# Nanobody swaps against a bAvd-like domain-containing protein

The target is a bAvd-like domain-containing protein from unclassified Candidatus Hydrogenedentes.

Target sequence: MNTPEIKNSDVRELRALTAWMEFLAWLLPTTEKFPKKARLTLTNRIDNLALDVAMTLTEGQYSKAPRGHIREANLLLTQLRLLLRLSHTLAFLPHKQYEYASRKIDEVGRMLGAWGKAGEKAEG

Starting nanobody, numbered sequentially along the chain: QVQLVESGGGSVQPGGSLRLSCVVSGYDFIILISGWFRQVPGKGLEWVSGIFSSNGRTYYADSVKGRFTISQDNAKNTVYLQMNSLKPEDTAMYYCAAFVLAKDTKKVYLYWGKGTQVTVSS

Modelled complex:
Amino acid sequence: MNTPEIKNSDVRELRALTAWMEFLAWLLPTTEKFPKKARLTLTNRIDNLALDVAMTLTEGQYSKAPRGHIREANLLLTQLRLLLRLSHTLAFLPHKQYEYASRKIDEVGRMLGAWGKAGEKAEG
Amino acid sequence: QVQLVESGGGSVQPGGSLRLSCVVSGYDFIILISGWFRQVPGKGLEWVSGIFSSNGRTYYADSVKGRFTISQDNAKNTVYLQMNSLKPEDTAMYYCAAFVLAKDTKKVYLYWGKGTQVTVSS
């Protein structure tokens, strides 16, 4: 019987992915409450961006050279921030929920920044 | 207390097919995302594929795109990996993993299966 080994050096990257998964557990039900007219466009795009972040972080966690994955995740976060701001402007996302989402995204962004600096020299 | 049990591994010749299954069992939980990882002895763990339980969106590592298909049966809490056009480099121990929301604690946990061996050789 074998269990995958996770080394101590991987703990910080797992924190970003775990934090993001907990955010997803909040986000997906929240965007589902948007008006039906927004679901085929705005809700779908927000959900897909957030899921793409989760997969990009997963790929990076298990990559020898995660700089590209970190950069892609940051680009996805930027797009997600824009769509959440739009959702708030359109009154689909109340101010309190927008503030919560902004804080969680910023927290993960800081984790990605720290991860990127740690790997910067190894990639060259 | 969530358990993941893989099955369906085995030996095949190059070009062959296998279907892995992963049954998720436990009490009072919701699967958020599940997927497959693999490990060759002496090498690191490699992500293979993932699926989001709520909407079925799928993701694949470049090395398996077009050959592997992940799917789910939410009624059975089961995730599948259909592996076609297998190559010797696909030989590995395959692990199922899932991010699970525990309803009682409202926290997300990552669970792993024990693994199932896939061997592709002439």

All structures and binding effects described here are computed predictions, not measurements.

## Trial 1

Problem: The starting nanobody is the first template, meaning the best design so far. What does S54P/Y109S, in CDR2 and CDR3, do to it?

Solution: Predicted affinity decreases, and the variant cannot be placed reliably on the target. Neither S54 nor Y109 has a persistent target contact, so lost contacts do not explain this. Proline's rigidity or the missing aromatic ring may alter the loops.

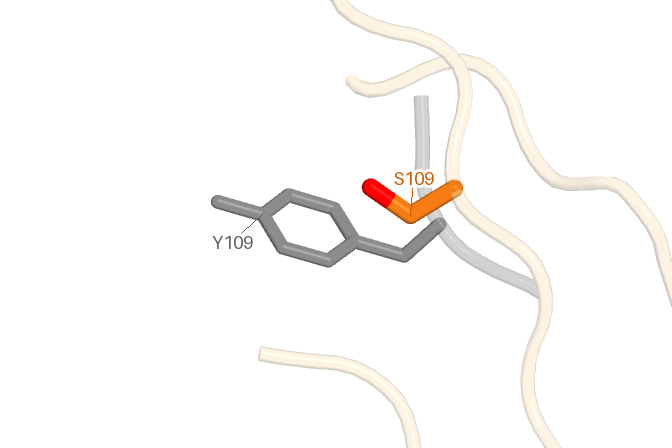
Y109S, with no target residue near enough to draw; close-ups show old side chains in gray, new ones in orange and target residues in blue. Each close-up shows one of several predicted models, with close polar atoms joined by dashes; the text goes by what most predictions agree on, which may be fewer bonds.

## Trial 2

Problem: How does I33L/F52Y/F99D/V108G, spanning all three CDRs, compare with the template?

Solution: It underperforms in silico, with no dependable binding pose. In the template, binder I33, F99 and V108 all pack against target M21, while F52 rests on target L24 and L51. Adding charge and removing a side chain plausibly suit this hydrophobic surface poorly, though no single swap can be blamed.

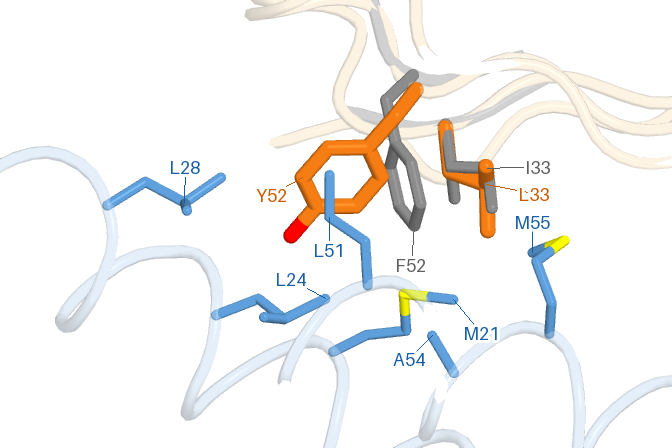
F52Y and I33L, overlaid on the template's pose, near target M21, L24, L51 and M55.

## Trial 3

Problem: What follows from N55Q/R57L in CDR2?

Solution: The pair is expected to reduce affinity, and the pose becomes uncertain. Binder N55 only grazes the target, but R57 hydrogen-bonds to target N48, lies against L51 and forms a salt bridge with D52. Leucine can make neither polar interaction, which makes R57L the likelier cause. The template stays.

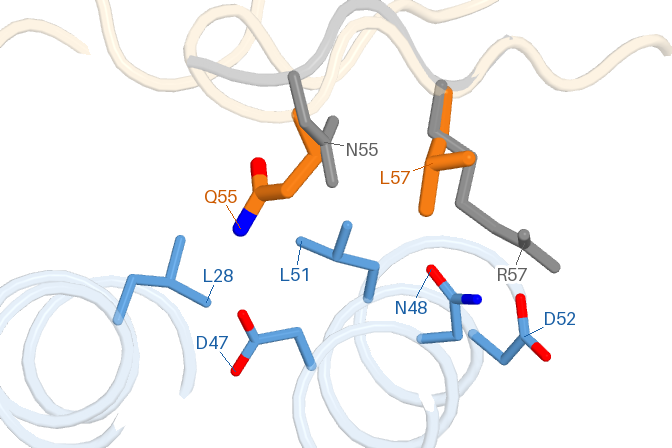
R57L and N55Q, superimposed on the template's pose, beside target N48, L51 and D52.

## Trial 4

Problem: How does the template respond to I33K/F52Y/N55V/F99Y, across the three CDRs?

Solution: Predicted affinity decreases, and no convincing complex emerges. Lysine puts a charge where binder I33 meets target M21 and M55. The tyrosines add hydroxyls where F52 and F99 contact target leucines. Burying polar groups without partners may be costly, but the four swaps cannot be separated.

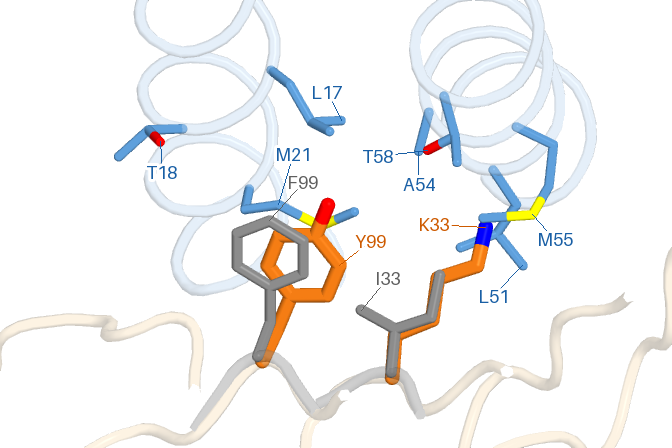
F99Y and I33K, placed on the template's pose, near target L17, M21 and M55.

## Trial 5

Problem: What is the effect of F52V/R57E in CDR2?

Solution: The variant underperforms in silico and lacks a trustworthy pose. Valine offers less surface than F52 to target L24 and L51. Glutamate replaces R57's attraction to target D52 with likely repulsion. Either could account for the result, and the starting design remains the template.

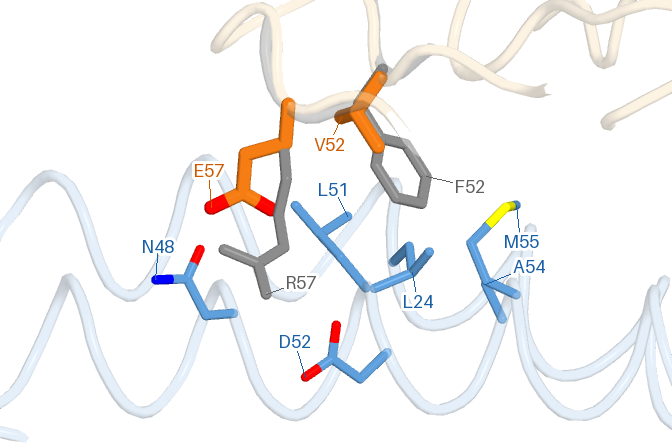
F52V and R57E, overlaid on the template's pose, with target L24, L51 and D52.

## Trial 6

Problem: How does F99W/L110R in CDR3 fare?

Solution: It is expected to enhance affinity and becomes the template. Binder W99 keeps the phenylalanine's packing against target L17 and M21, with a larger ring. Where L110 has no lasting contact, R110 brushes target N8, V11, R12, E13, Q61 and Y62. Fuller hydrophobic coverage, longer polar reach or both may be responsible.

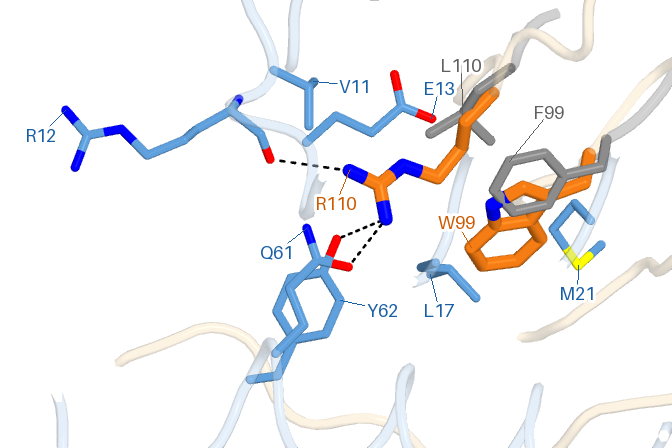
L110R and F99W with target residues including E13, L17, M21 and Y62.

## Trial 7

Problem: What happens with R57K alone, in CDR2?

Solution: Predicted affinity decreases sharply, and the pose is no longer reliable. In the template, R57 packs against target N48 and pairs with D52. Lysine keeps the charge, so charge alone appears insufficient. Arginine's longer reach and flat guanidinium group, able to donate several hydrogen bonds, probably matter. R57 stays.

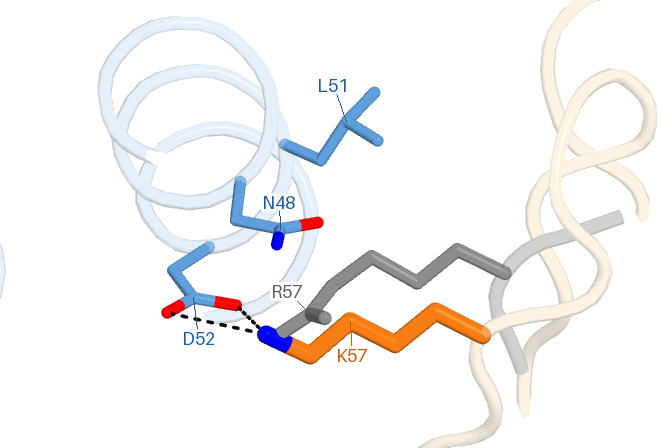
R57K beside target N48, L51 and D52.

## Trial 8

Problem: What does Y111F do at the end of CDR3?

Solution: Predicted affinity is essentially unchanged. Binder Y111 just skims target N8, and F111 makes no consistent contact. The hydroxyl seems to contribute little at this peripheral position, and the template keeps Y111.

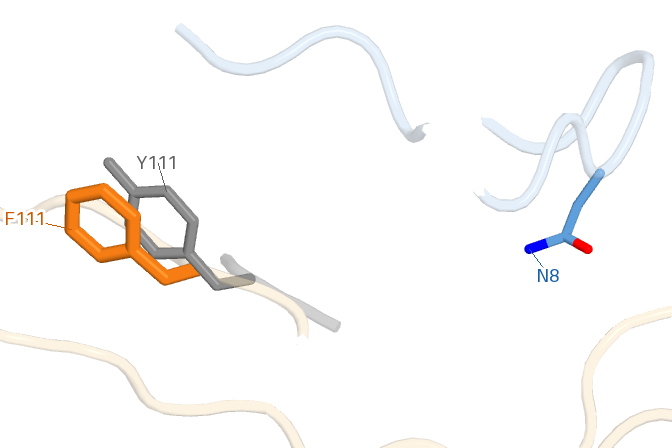
Y111F near target N8.

## Trial 9

Problem: How does L101V in CDR3 compare with the template?

Solution: It outperforms the template by a wide margin in silico and replaces it. Binder L101 packs against target A25, whereas V101 touches it only lightly. Elsewhere, binder W99 gains a hydrogen bond to target E13, and the backbone of V108 gains one to target E22. The shorter side chain may let CDR3 settle into a better fit.

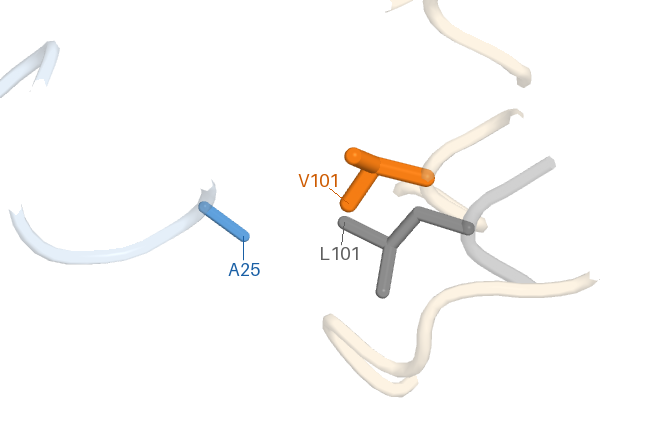
L101V next to target A25.

## Trial 10

Problem: What comes of L32Y/R110F, in CDR1 and CDR3?

Solution: The pair is expected to reduce affinity greatly. Binder Y32 packs against target L24, A25 and L28, improving on leucine's glancing contacts. However, F110 only rests on target V11, giving up R110's salt bridge with E13 and its hydrogen bonds to Y62 and the V11 backbone.

The binder's W99 and V108 hydrogen bonds also disappear. The added packing seems not to compensate, although either swap could be displacing the loops. The template stands.

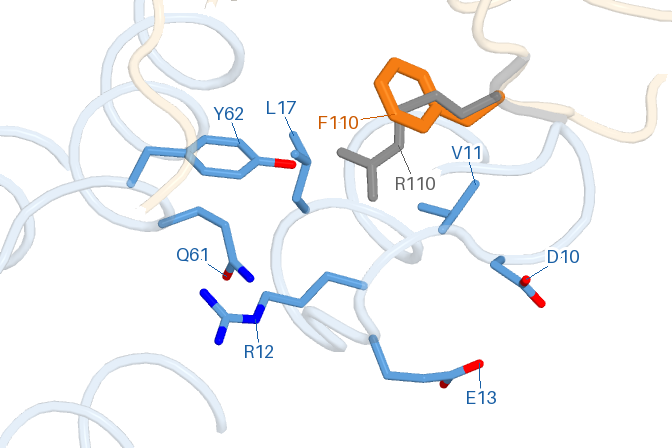
R110F with target residues including V11, E13 and Y62.

## Trial 11

Problem: What is the result of W99I/K106E in CDR3?

Solution: Predicted affinity decreases steeply, with no well-defined pose. Binder W99 covers target M21 and hydrogen-bonds to E13, but isoleucine is smaller and has no side-chain donor. K106 lies at the edge of target E22, where glutamate could be repelled. Both explanations are plausible, and neither swap is kept.

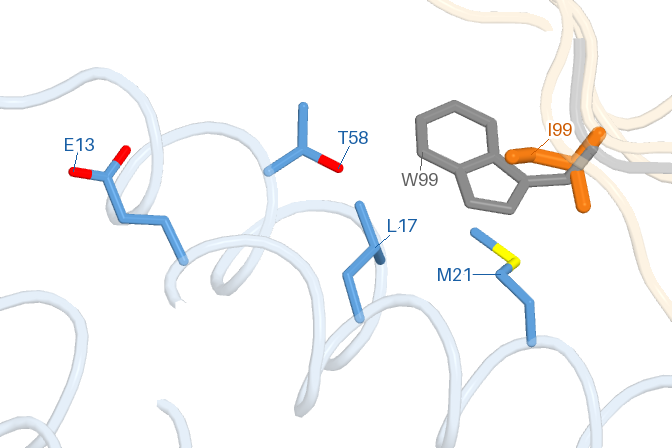
W99I near target E13, L17, M21 and T58.

## Trial 12

Problem: How does G50E/Y59F/V101I/R110K, in CDR2 and CDR3, perform?

Solution: It underperforms badly in silico, and the pose shifts. Binder F59 retains packing on target M55 but loses Y59's contact with L51 and its hydrogen bonds to D52. E50 brings a charge near target T58, where glycine had no side chain.

Binder I101 restores packing on target A25, while the W99 and V108 hydrogen bonds vanish, consistent with extra bulk unsettling CDR3. K110 keeps the salt bridge to target E13 but not arginine's other hydrogen bonds. The cause may be shared, and the template is retained.

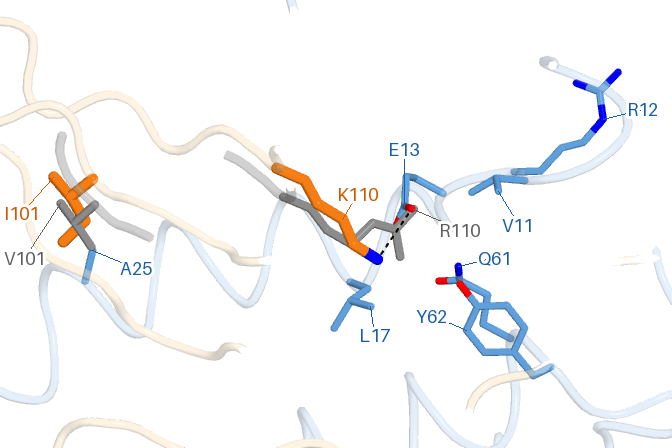
R110K and V101I with target residues including V11, E13, A25 and Y62.

## Trial 13

Problem: What does I33R/R57I, in CDR1 and CDR2, do?

Solution: This pair is expected to reduce affinity substantially. Binder R33 forms a salt bridge with target E59 and still contacts M55, but leaves M21. I57 has no regular contact, so the bridge to target D52 is gone. The binder moves, and its N55 loses a hydrogen bond to target N48. The new salt bridge apparently cannot repay these losses, so the template stays.

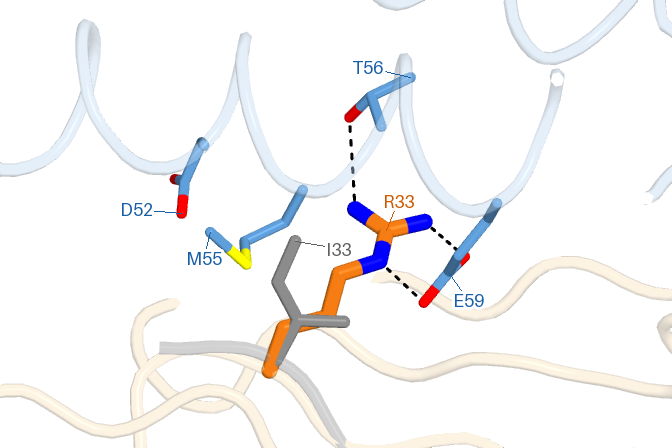
I33R near target D52, M55 and E59, with the template laid onto the new pose.

## Trial 14

Problem: How does D28N/I30R/I33Y/A102S, in CDR1 and CDR3, compare?

Solution: Predicted affinity increases, and all four swaps enter the template. Binder Y33 keeps isoleucine's contacts with target M21 and M55, R30 grazes A25, and positions 28 and 102 still make no sustained contact. Binder L32 now packs on M21, and F52 trades target L28 for M55.

Better coverage of the two methionines is a reasonable explanation, though no swap is isolated. The hydrogen bonds from W99 to target E13 and from R110 to the V11 backbone are lost, so neither appears essential.

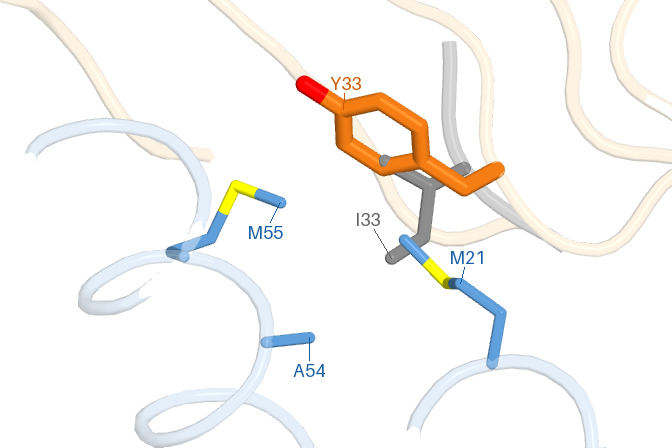
I33Y against target M21, A54 and M55.

## Trial 15

Problem: What follows from F52L/S54P/N55D/R110A, in CDR2 and CDR3?

Solution: The variant heavily underperforms the template in silico. Binder L52 keeps target L51 but exchanges M55 for M21, and P54 gains packing on L28. D55 loses asparagine's hydrogen bond to target N48, while A110 trades arginine's faint contacts for a faint one with T18.

Binder Y59, though unchanged, loses its packing on target L51 and its hydrogen bonds to D52. A disturbed CDR2 is the likeliest explanation, and the swaps are dropped.

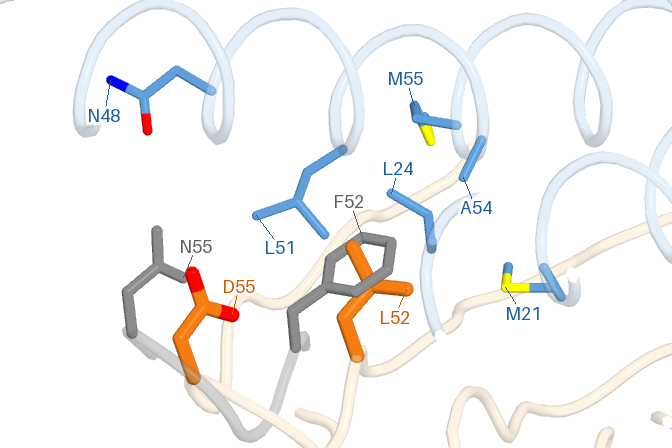
F52L and N55D near target M21, N48, L51 and M55.

## Trial 16

Problem: What is the effect of R110Y in CDR3?

Solution: The variant performs about the same in silico, so R110 stays. In this template, R110 only brushes target L14, Q61 and Y62, and Y110 brushes Y62 alone. With so little contact, the position seems not to require a positive charge.

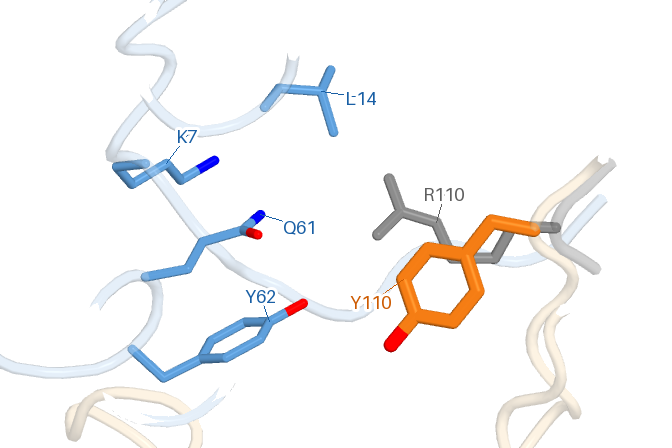
R110Y near target L14, Q61 and Y62.

## The resulting design

The best design is the template from trial 14, carrying D28N/I30R/I33Y/F99W/L101V/A102S/L110R. It far outperforms the starting nanobody in silico, and its interface is predicted with confidence.

Final sequence: QVQLVESGGGSVQPGGSLRLSCVVSGYNFRILYSGWFRQVPGKGLEWVSGIFSSNGRTYYADSVKGRFTISQDNAKNTVYLQMNSLKPEDTAMYYCAAWVVSKDTKKVYRYWGKGTQVTVSS

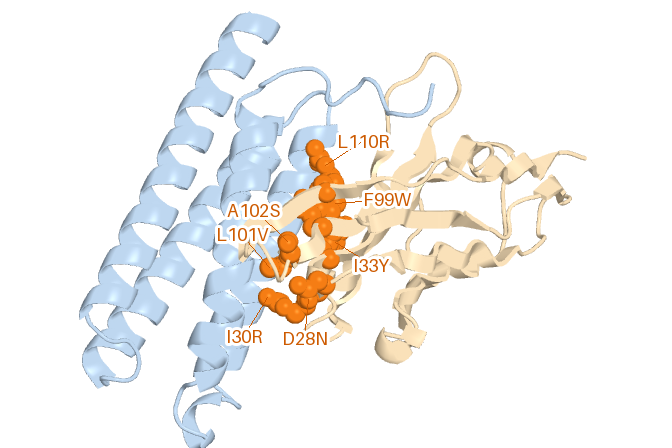
The final complex, with the target in pale blue, the binder in pale orange and side chains that differ from the start as orange spheres.

## What this target wants from a binder

The predictions favor hydrophobic cover for the target's helical face, especially M21, L51 and M55. Binder L32, Y33, W99 and V108 surround M21, while Y33, W47, F52 and Y59 cover M55. Aromatic rings suit positions 33, 52 and 99. Framework residues also contribute, with F37 and L45 against target Y62 and W47 reaching T58 and E59. These framework positions go untested.

Beside this patch, the predictions favor precise polar partners: arginine at binder 57 and tyrosine at 59 for target D52, and asparagine at 55 for target N48. The case for R57 is clearest, since even lysine sharply lowers predicted affinity. In CDR3, valine is preferred to leucine at 101, possibly because it lets the V108 backbone bond to target E22. Binder 110 accepts arginine or tyrosine in the final setting, and 111 tolerates phenylalanine in an earlier one.

The predictions argue against replacing R57. More tentatively, because the evidence comes from combined swaps, they disfavor charges at 33, 50 or 99, smaller side chains at 52 or 99, proline at 54, and removal of the Y59 hydroxyl.